# Editing a minibinder against a bacterial cupin

The target is a bacterial cupin type-2 domain-containing protein.

Target sequence: MKDKFFSLKDAPIKELEGRRMYMLITPETVKSNNISMVLIKVKQGQTVRPCHSHPTSEETIYIIQGEGDAWIDGEISAFKANTAIVFPRDAKHMIRNTGNSELEVLCVFSPPVTPESYQLFRNIGFKEEK

Starting binder sequence: SVFKKIKNDPELQKRYKALMQKFKDLIKANPDFSEKDAQKLFEKVAKLLGGVTPEEVQNWFKKKFNMTPKDFKDPDAIDLIINFDFDYYH

Here is the predicted structure of the unmutated complex.
Amino acid sequence: MKDKFFSLKDAPIKELEGRRMYMLITPETVKSNNISMVLIKVKQGQTVRPCHSHPTSEETIYIIQGEGDAWIDGEISAFKANTAIVFPRDAKHMIRNTGNSELEVLCVFSPPVTPESYQLFRNIGFKEEK
Amino acid sequence: SVFKKIKNDPELQKRYKALMQKFKDLIKANPDFSEKDAQKLFEKVAKLLGGVTPEEVQNWFKKKFNMTPKDFKDPDAIDLIINFDFDYYH
């Protein structure tokens, strides 16, 4: 049973630009053959940076708490809690917290993502400065 | 692959990041940047890693970070490379 269950309280945490990432279903925690899963927390006023894509995986996210904007391949749409969003395979995407509380998002990747597979785009995404 | 060579050797990863930091410092100190400076960086990275060509290094930077040689004049672009986490899942 320990090899099938994983609690958020035990999650390895990675501090990244614009978010804190909690690893839930990964090879280093509890592996799934078909998905990987992380939870991210985004503080008020923060943007998940840089823009990125997953060339071989679809990403589906569920907004547990908060509100913000999603940038997907050049289009921006607002979201709020209890919203599911799909980022198609290889779609460039970003999210940002536009609300007054911490944004919490469950992120699921199918098939699993790896650090080697995703791509970063430093000059693409939300246009906030200037 | 370039990614695997860097990920799988912690000492090599340290030297690679140090090389990138040194390049960043040189770019900040030298306003006369040219794409030849980026090509020299790719050569140094390829020599450090071994078993890859400067072209393979250049192609990895383009594929992974969407960076071409001219982008290496921007210290913030170099910071993206230096701060990249090889163990990160996203």

All structures here are computer models, and all effects on binding are predicted from them rather than measured.

## A77->I, D87->E and Y89->F

This mutant is predicted to bind far more weakly than its parent, the starting design. In the parent, binder Y89 hydrogen-bonds to target E28, A77 rests on target R122, and D87 grazes target P115. Phenylalanine lacks the hydroxyl, and isoleucine may crowd the arginine, but the mutant cannot be placed reliably enough to check either idea.

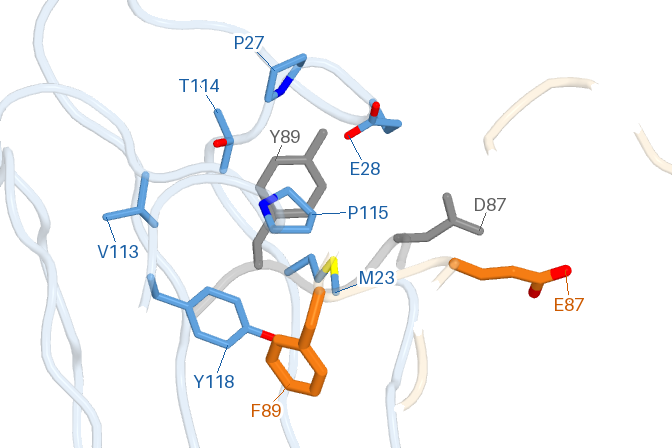
Y89->F and D87->E overlaid on the parent's pose near target E28 and P115, with old side chains gray, new ones orange and target residues blue. Throughout, dashed lines are the polar contacts of just the one model drawn; the text goes by what most predictions agree on, which may be fewer bonds.

## K64->F, F86->V and D87->Y

Together these edits are predicted to impair binding. Binder K64, on helix 4, hydrogen-bonds to the target backbone at P115, E116 and Y118, whereas the binder's loop residues F86 and D87 hardly reach the target. No dependable pose emerges, but a phenyl ring cannot replace lysine as a donor to backbone carbonyls.

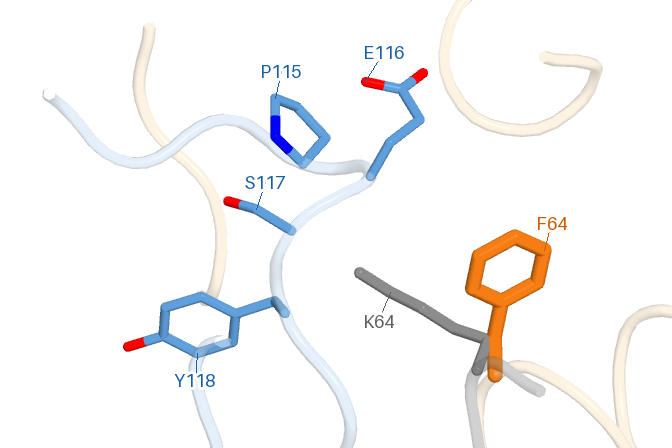
K64->F beside target P115, E116 and Y118.

## K64->R, L80->M and D87->N

The mutant underperforms in silico, and its placement is uncertain. Arginine keeps the charge of binder K64, though its flat guanidinium may fit the target backbone less well. Methionine is more flexible than L80, which sits on helix 6 against target P50, L120 and R122.

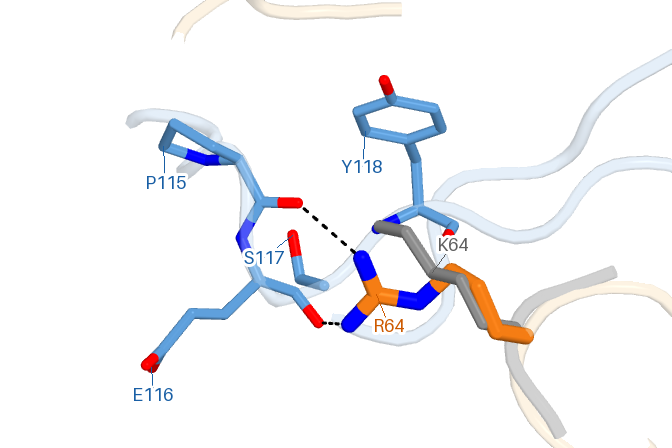
K64->R with target residues P115 through Y118.

## K64->W, L80->I and F86->M

A much weaker binder is expected here. Tryptophan removes the amine at binder position 64, and isoleucine moves the branch at 80 closer to the helix backbone. Either could disturb the parent's contacts, although there is no trustworthy complex to inspect.

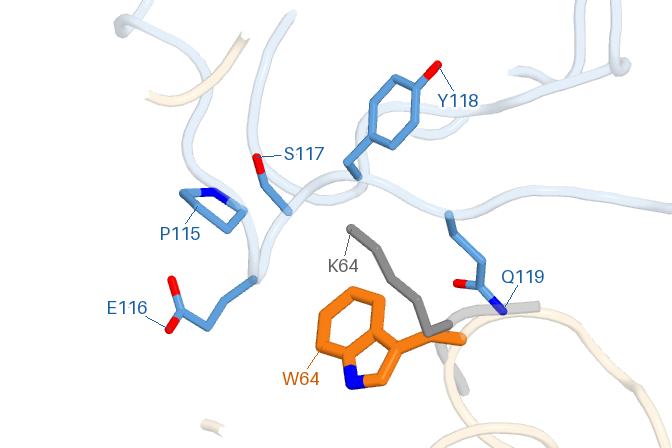
K64->W near target P115, Y118 and Q119.

## F3->W, A77->F and Y88->D

These edits are predicted to impair binding severely. Binder Y88, in the terminal loop, lies against target L16, M21 and Y118 and hydrogen-bonds to target R19. The new pose is unresolved, but aspartate would cover little of that nonpolar surface, while the larger rings at binder positions 3 and 77 may not fit.

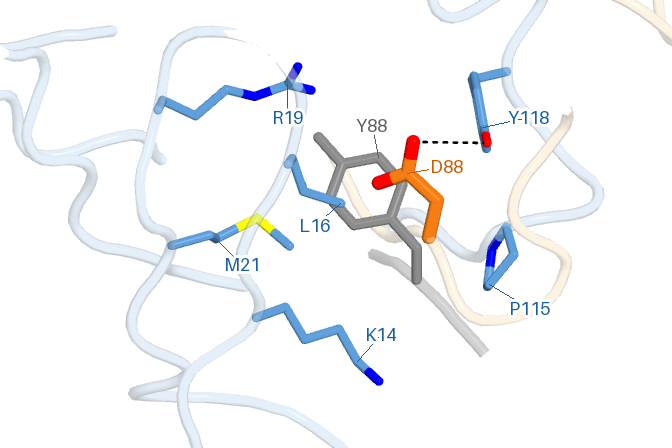
Y88->D among target L16, R19, M21 and Y118.

## D74->L, F84->H and D85->E

This combination is expected to bind more weakly, and gives no reliable pose. Binder D74 and D85 form salt bridges with target R122 and K14, respectively; glutamate could preserve such a pairing, but leucine cannot. Histidine also brings polarity to where binder F84 meets target Y118 and L120.

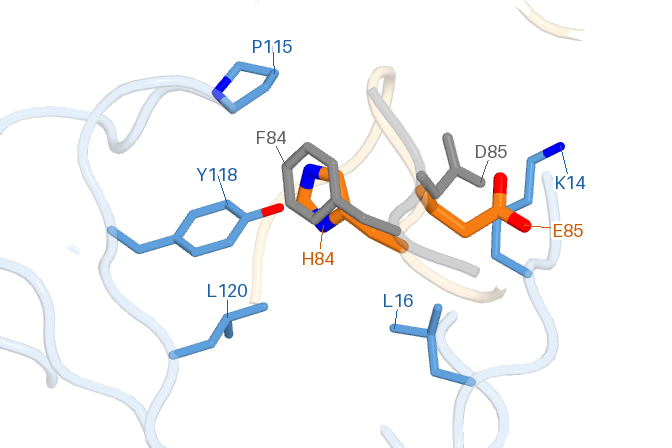
F84->H and D85->E near target K14, Y118 and L120.

## F65->I and F84->W

The pair underperforms badly in silico. Both binder phenylalanines lean on target L120, F65 from helix 4 and F84 from the terminal loop. Shrinking one and enlarging the other may spoil the fit around the leucine, though the mutant's geometry remains uncertain.

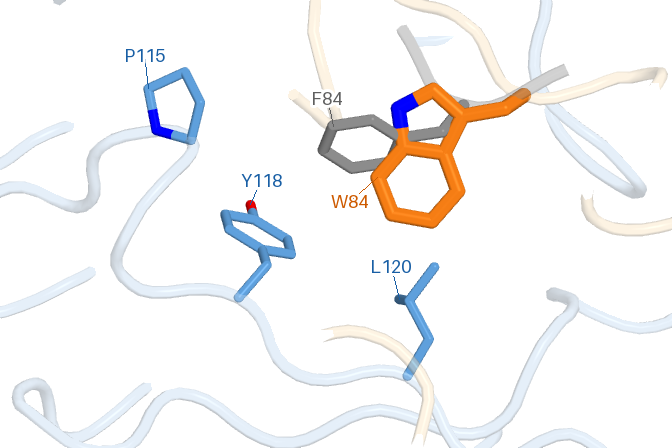
F84->W beside target P115, Y118 and L120.

## F3->Y, K63->I and L80->N

Predicted binding falls sharply, with no convincing pose. Asparagine puts a polar amide where binder L80 meets target P50 and L120, a plausible cost. Binder K63 reaches target Q119 through its backbone, so that edit is harder to interpret, as is the hydroxyl added on helix 1.

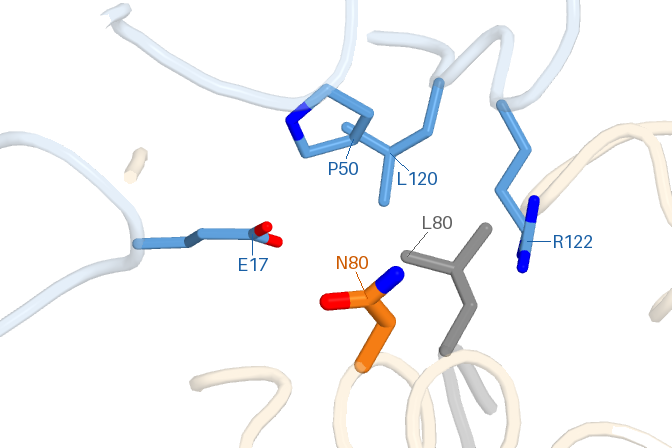
L80->N near target P50, L120 and R122.

## F3->Y, N66->S and L80->F

This mutant is expected to be a far stronger binder and becomes the parent. Binder F80 keeps leucine's contacts with target P50, L120 and R122 and also reaches F121, suggesting that the ring fills this patch better. Binder S66 touches target F121, as asparagine does, and adds hydrogen bonds to target Q119 and the L120 backbone. Binder Y3 stays against target P115 and E116.

The gain cannot be assigned to one edit. It comes despite binder D71 and A77 loosening their hold on target R122, and binder K64 losing its bond to target E116.

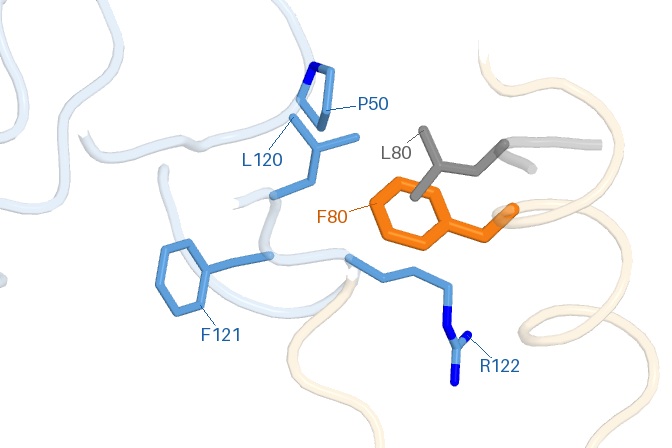
L80->F with target P50, L120, F121 and R122.

## K64->R, F80->N and H90->F

Against the new parent, this mutant underperforms heavily in silico and cannot be positioned with confidence. It gives up the ring at binder position 80 and again alters K64. Phenylalanine also lacks the polar ring nitrogens of binder H90, which hydrogen-bonds to target H52 in the parent.

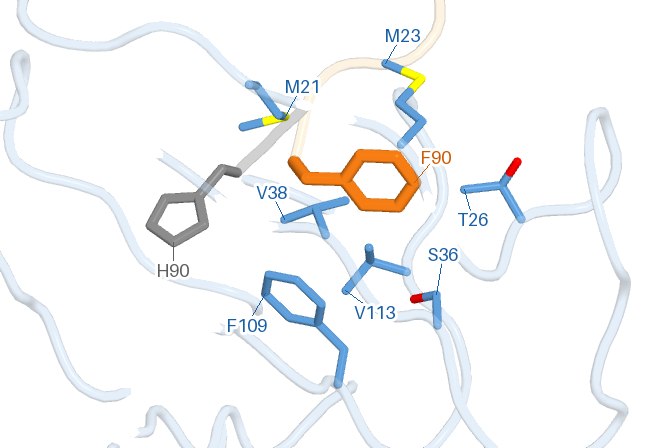
H90->F near target M21, M23 and F109.

## W60->F and F84->Y

The pair is predicted to improve binding, and both edits carry forward. Binder position 60, on helix 4, makes no persistent target contact with either side chain, and Y84 rests on target L120 as F84 does, so direct contacts do not explain the gain.

Elsewhere, binder K64 regains its bond to the target E116 backbone, binder Y88 picks up target P115, and binder Y89 trades target P115 for K14. The effect may therefore be indirect.

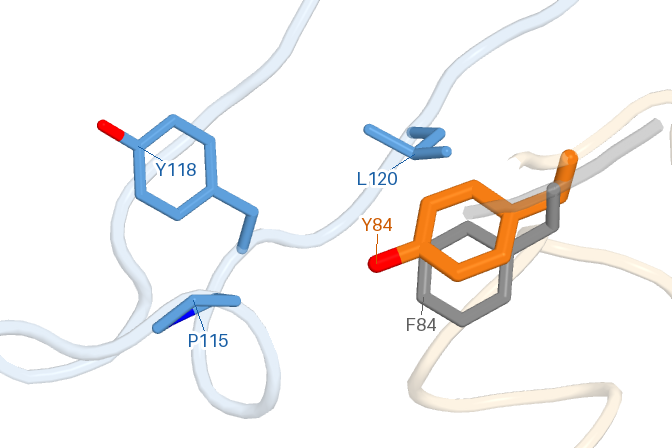
F84->Y beside target P115, Y118 and L120.

## K62->E and S66->N

A weaker binder is expected from this pair. Binder E62 retains the backbone hydrogen bond to target Q119. Binder N66 still touches target F121 but loses serine's bonds to target Q119 and L120. That argues for a small hydroxyl in this loop, although the charge reversal may also contribute.

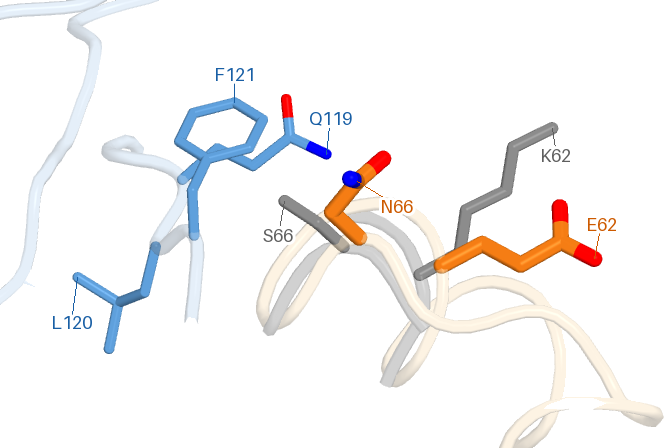
S66->N and K62->E along target Q119, L120 and F121.

## K4->E, D74->E and F80->Y

These edits are predicted to impair binding greatly, and each has a plausible cost. Binder E4 puts a negative charge beside target E116, where lysine was complementary. The longer E74 loses the salt bridge to target R122. Binder Y80 no longer contacts target F121, perhaps because its hydroxyl displaces the ring.

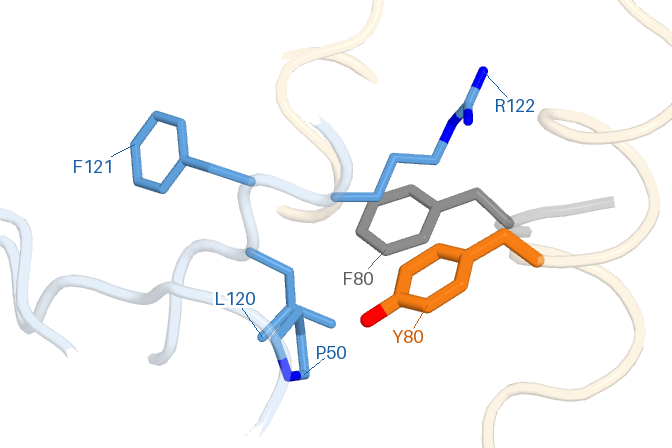
F80->Y with target P50, L120, F121 and R122.

## A77->Q and F80->Q

With glutamine at both helix 6 positions, the mutant falls far behind the parent in silico. Binder Q77 only brushes target N123, while Q80 keeps target R122 but loses P50, L120 and F121. An amide seems a poor match for that nonpolar patch. The salt bridge from binder D74 also disappears.

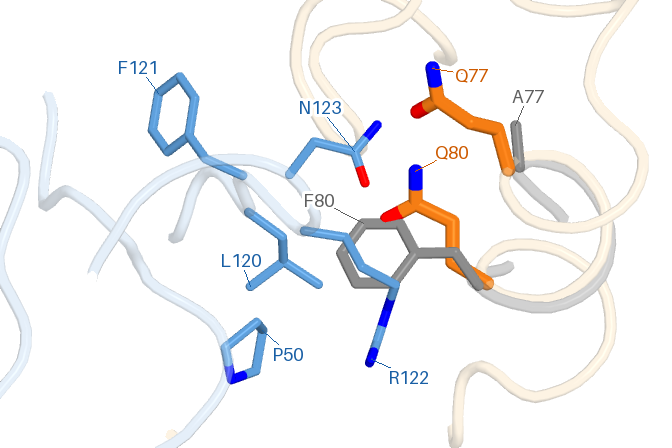
F80->Q and A77->Q near target P50, L120, R122 and N123.

## F80->M and Y84->T

This mutant is expected to be a much weaker binder, and its pose shifts. Binder M80 holds target L120 and R122 but misses P50 and F121, and the short T84 scarcely reaches target L120. Removing both rings probably leaves too little packing surface, even though methionine is hydrophobic.

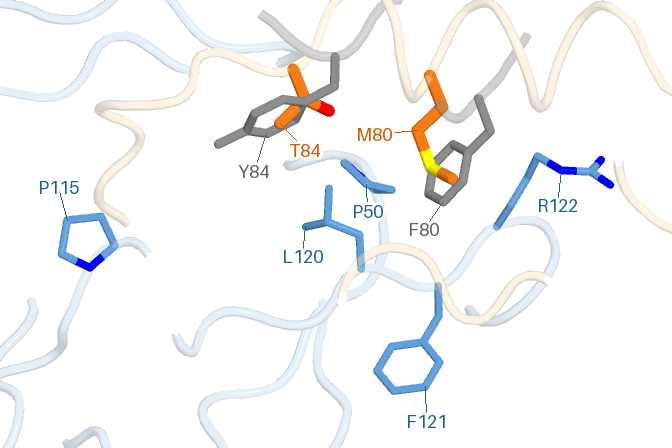
F80->M and Y84->T around target P50, L120 and F121.

## F65->E and D74->Y

Predicted binding drops steeply, and no credible pose is found. Judging from the parent, both edits mismatch their surroundings: binder E65 would bring a charge against target L120, while Y74 removes the charge that pairs with target R122.

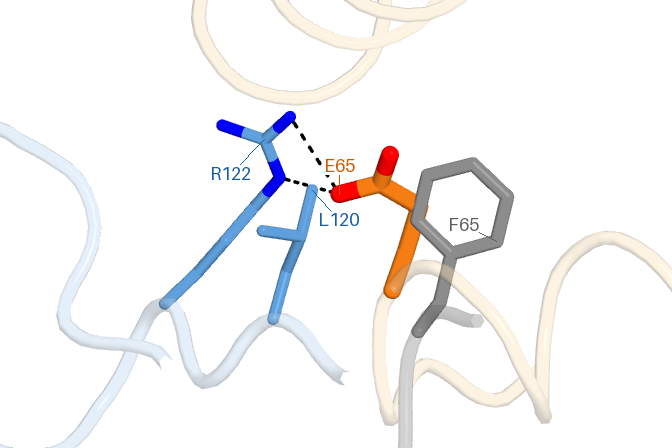
F65->E near target L120 and R122.

## F80->E and Y88->D

Replacing both rings with acids is predicted to impair binding markedly. Binder E80 retains only target R122. Binder D88 still touches target L16 and adds a backbone hydrogen bond to target Y118, but loses P115, while binder Y89 leaves target K14 and E28. The new bond apparently cannot repay the lost packing.

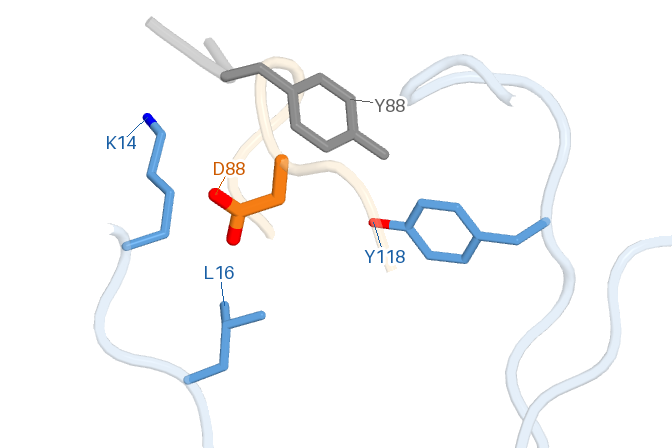
Y88->D near target K14, L16 and Y118, with the parent overlaid on the mutant's pose.

## Y3->F, K63->N and F80->D

The mutant underperforms by a wide margin in silico. Binder F3 keeps tyrosine's contacts, and N63 makes a backbone hydrogen bond to target Q119. Binder D80 forms a salt bridge with target R122 but abandons P50, L120 and F121, suggesting that nonpolar coverage matters more here than charge pairing.

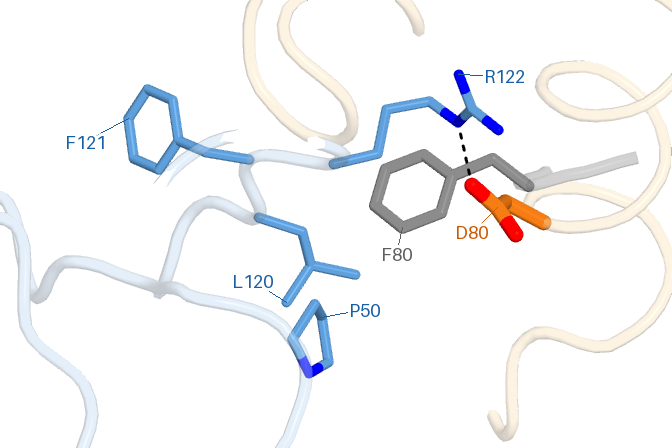
F80->D with target P50, L120, F121 and R122.

## Y3->F and K63->N

On their own, these edits are still predicted to impair binding, though less severely, which points to F80->D as the extra cost in the previous mutant. Binder F3 remains on target P115 and E116, and position 63 stays marginal to the interface, so local contacts explain little. Farther away, binder F80 loses target F121 and binder Y88 loses target P115.

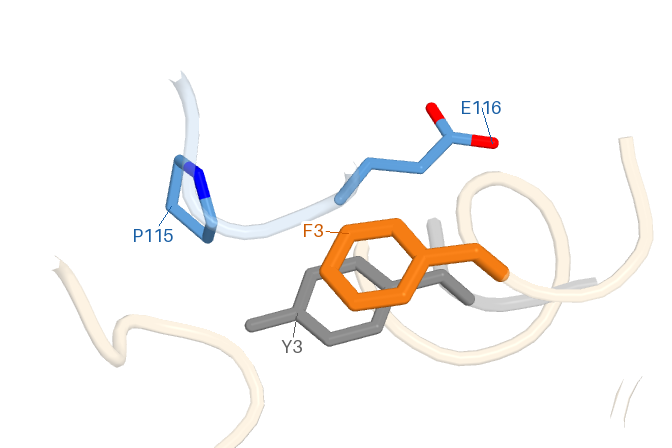
Y3->F beside target P115 and E116.

## The final design and what this target wants

The best design carries F3->Y, W60->F, N66->S, L80->F and F84->Y. Its interface is confidently modelled, and it is expected to be a far stronger binder than the start.

Final binder sequence: SVYKKIKNDPELQKRYKALMQKFKDLIKANPDFSEKDAQKLFEKVAKLLGGVTPEEVQNFFKKKFSMTPKDFKDPDAIDFIINYDFDYYH

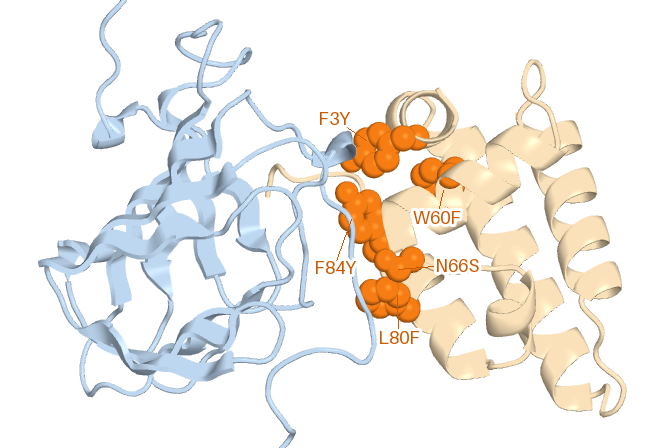
The final complex, with the target pale blue, the binder pale orange and side chains that differ from the start as orange spheres.

The predictions favor a binder that follows the target's P115 to R122 stretch with both packing and hydrogen bonds. The clearest preference is for phenylalanine at binder position 80, spanning target P50, L120, F121 and R122. Aromatic rings at binder positions 65 and 84 surround target L120, while binder Y3 and Y88 cover target P115, and binder Y89 meets target K14 and E28.

Among the binder's polar positions, they favor lysine at 64 and serine at 66 for bonding to the target backbone, aspartate at 74 opposite target R122, and lysine at 4 beside target E116.

They disfavor polar or smaller replacements for binder F80, acids at 4, 65 or 88, and bulkier residues at 64. Because the edits come in groups, these preferences are inferences, best supported at position 80.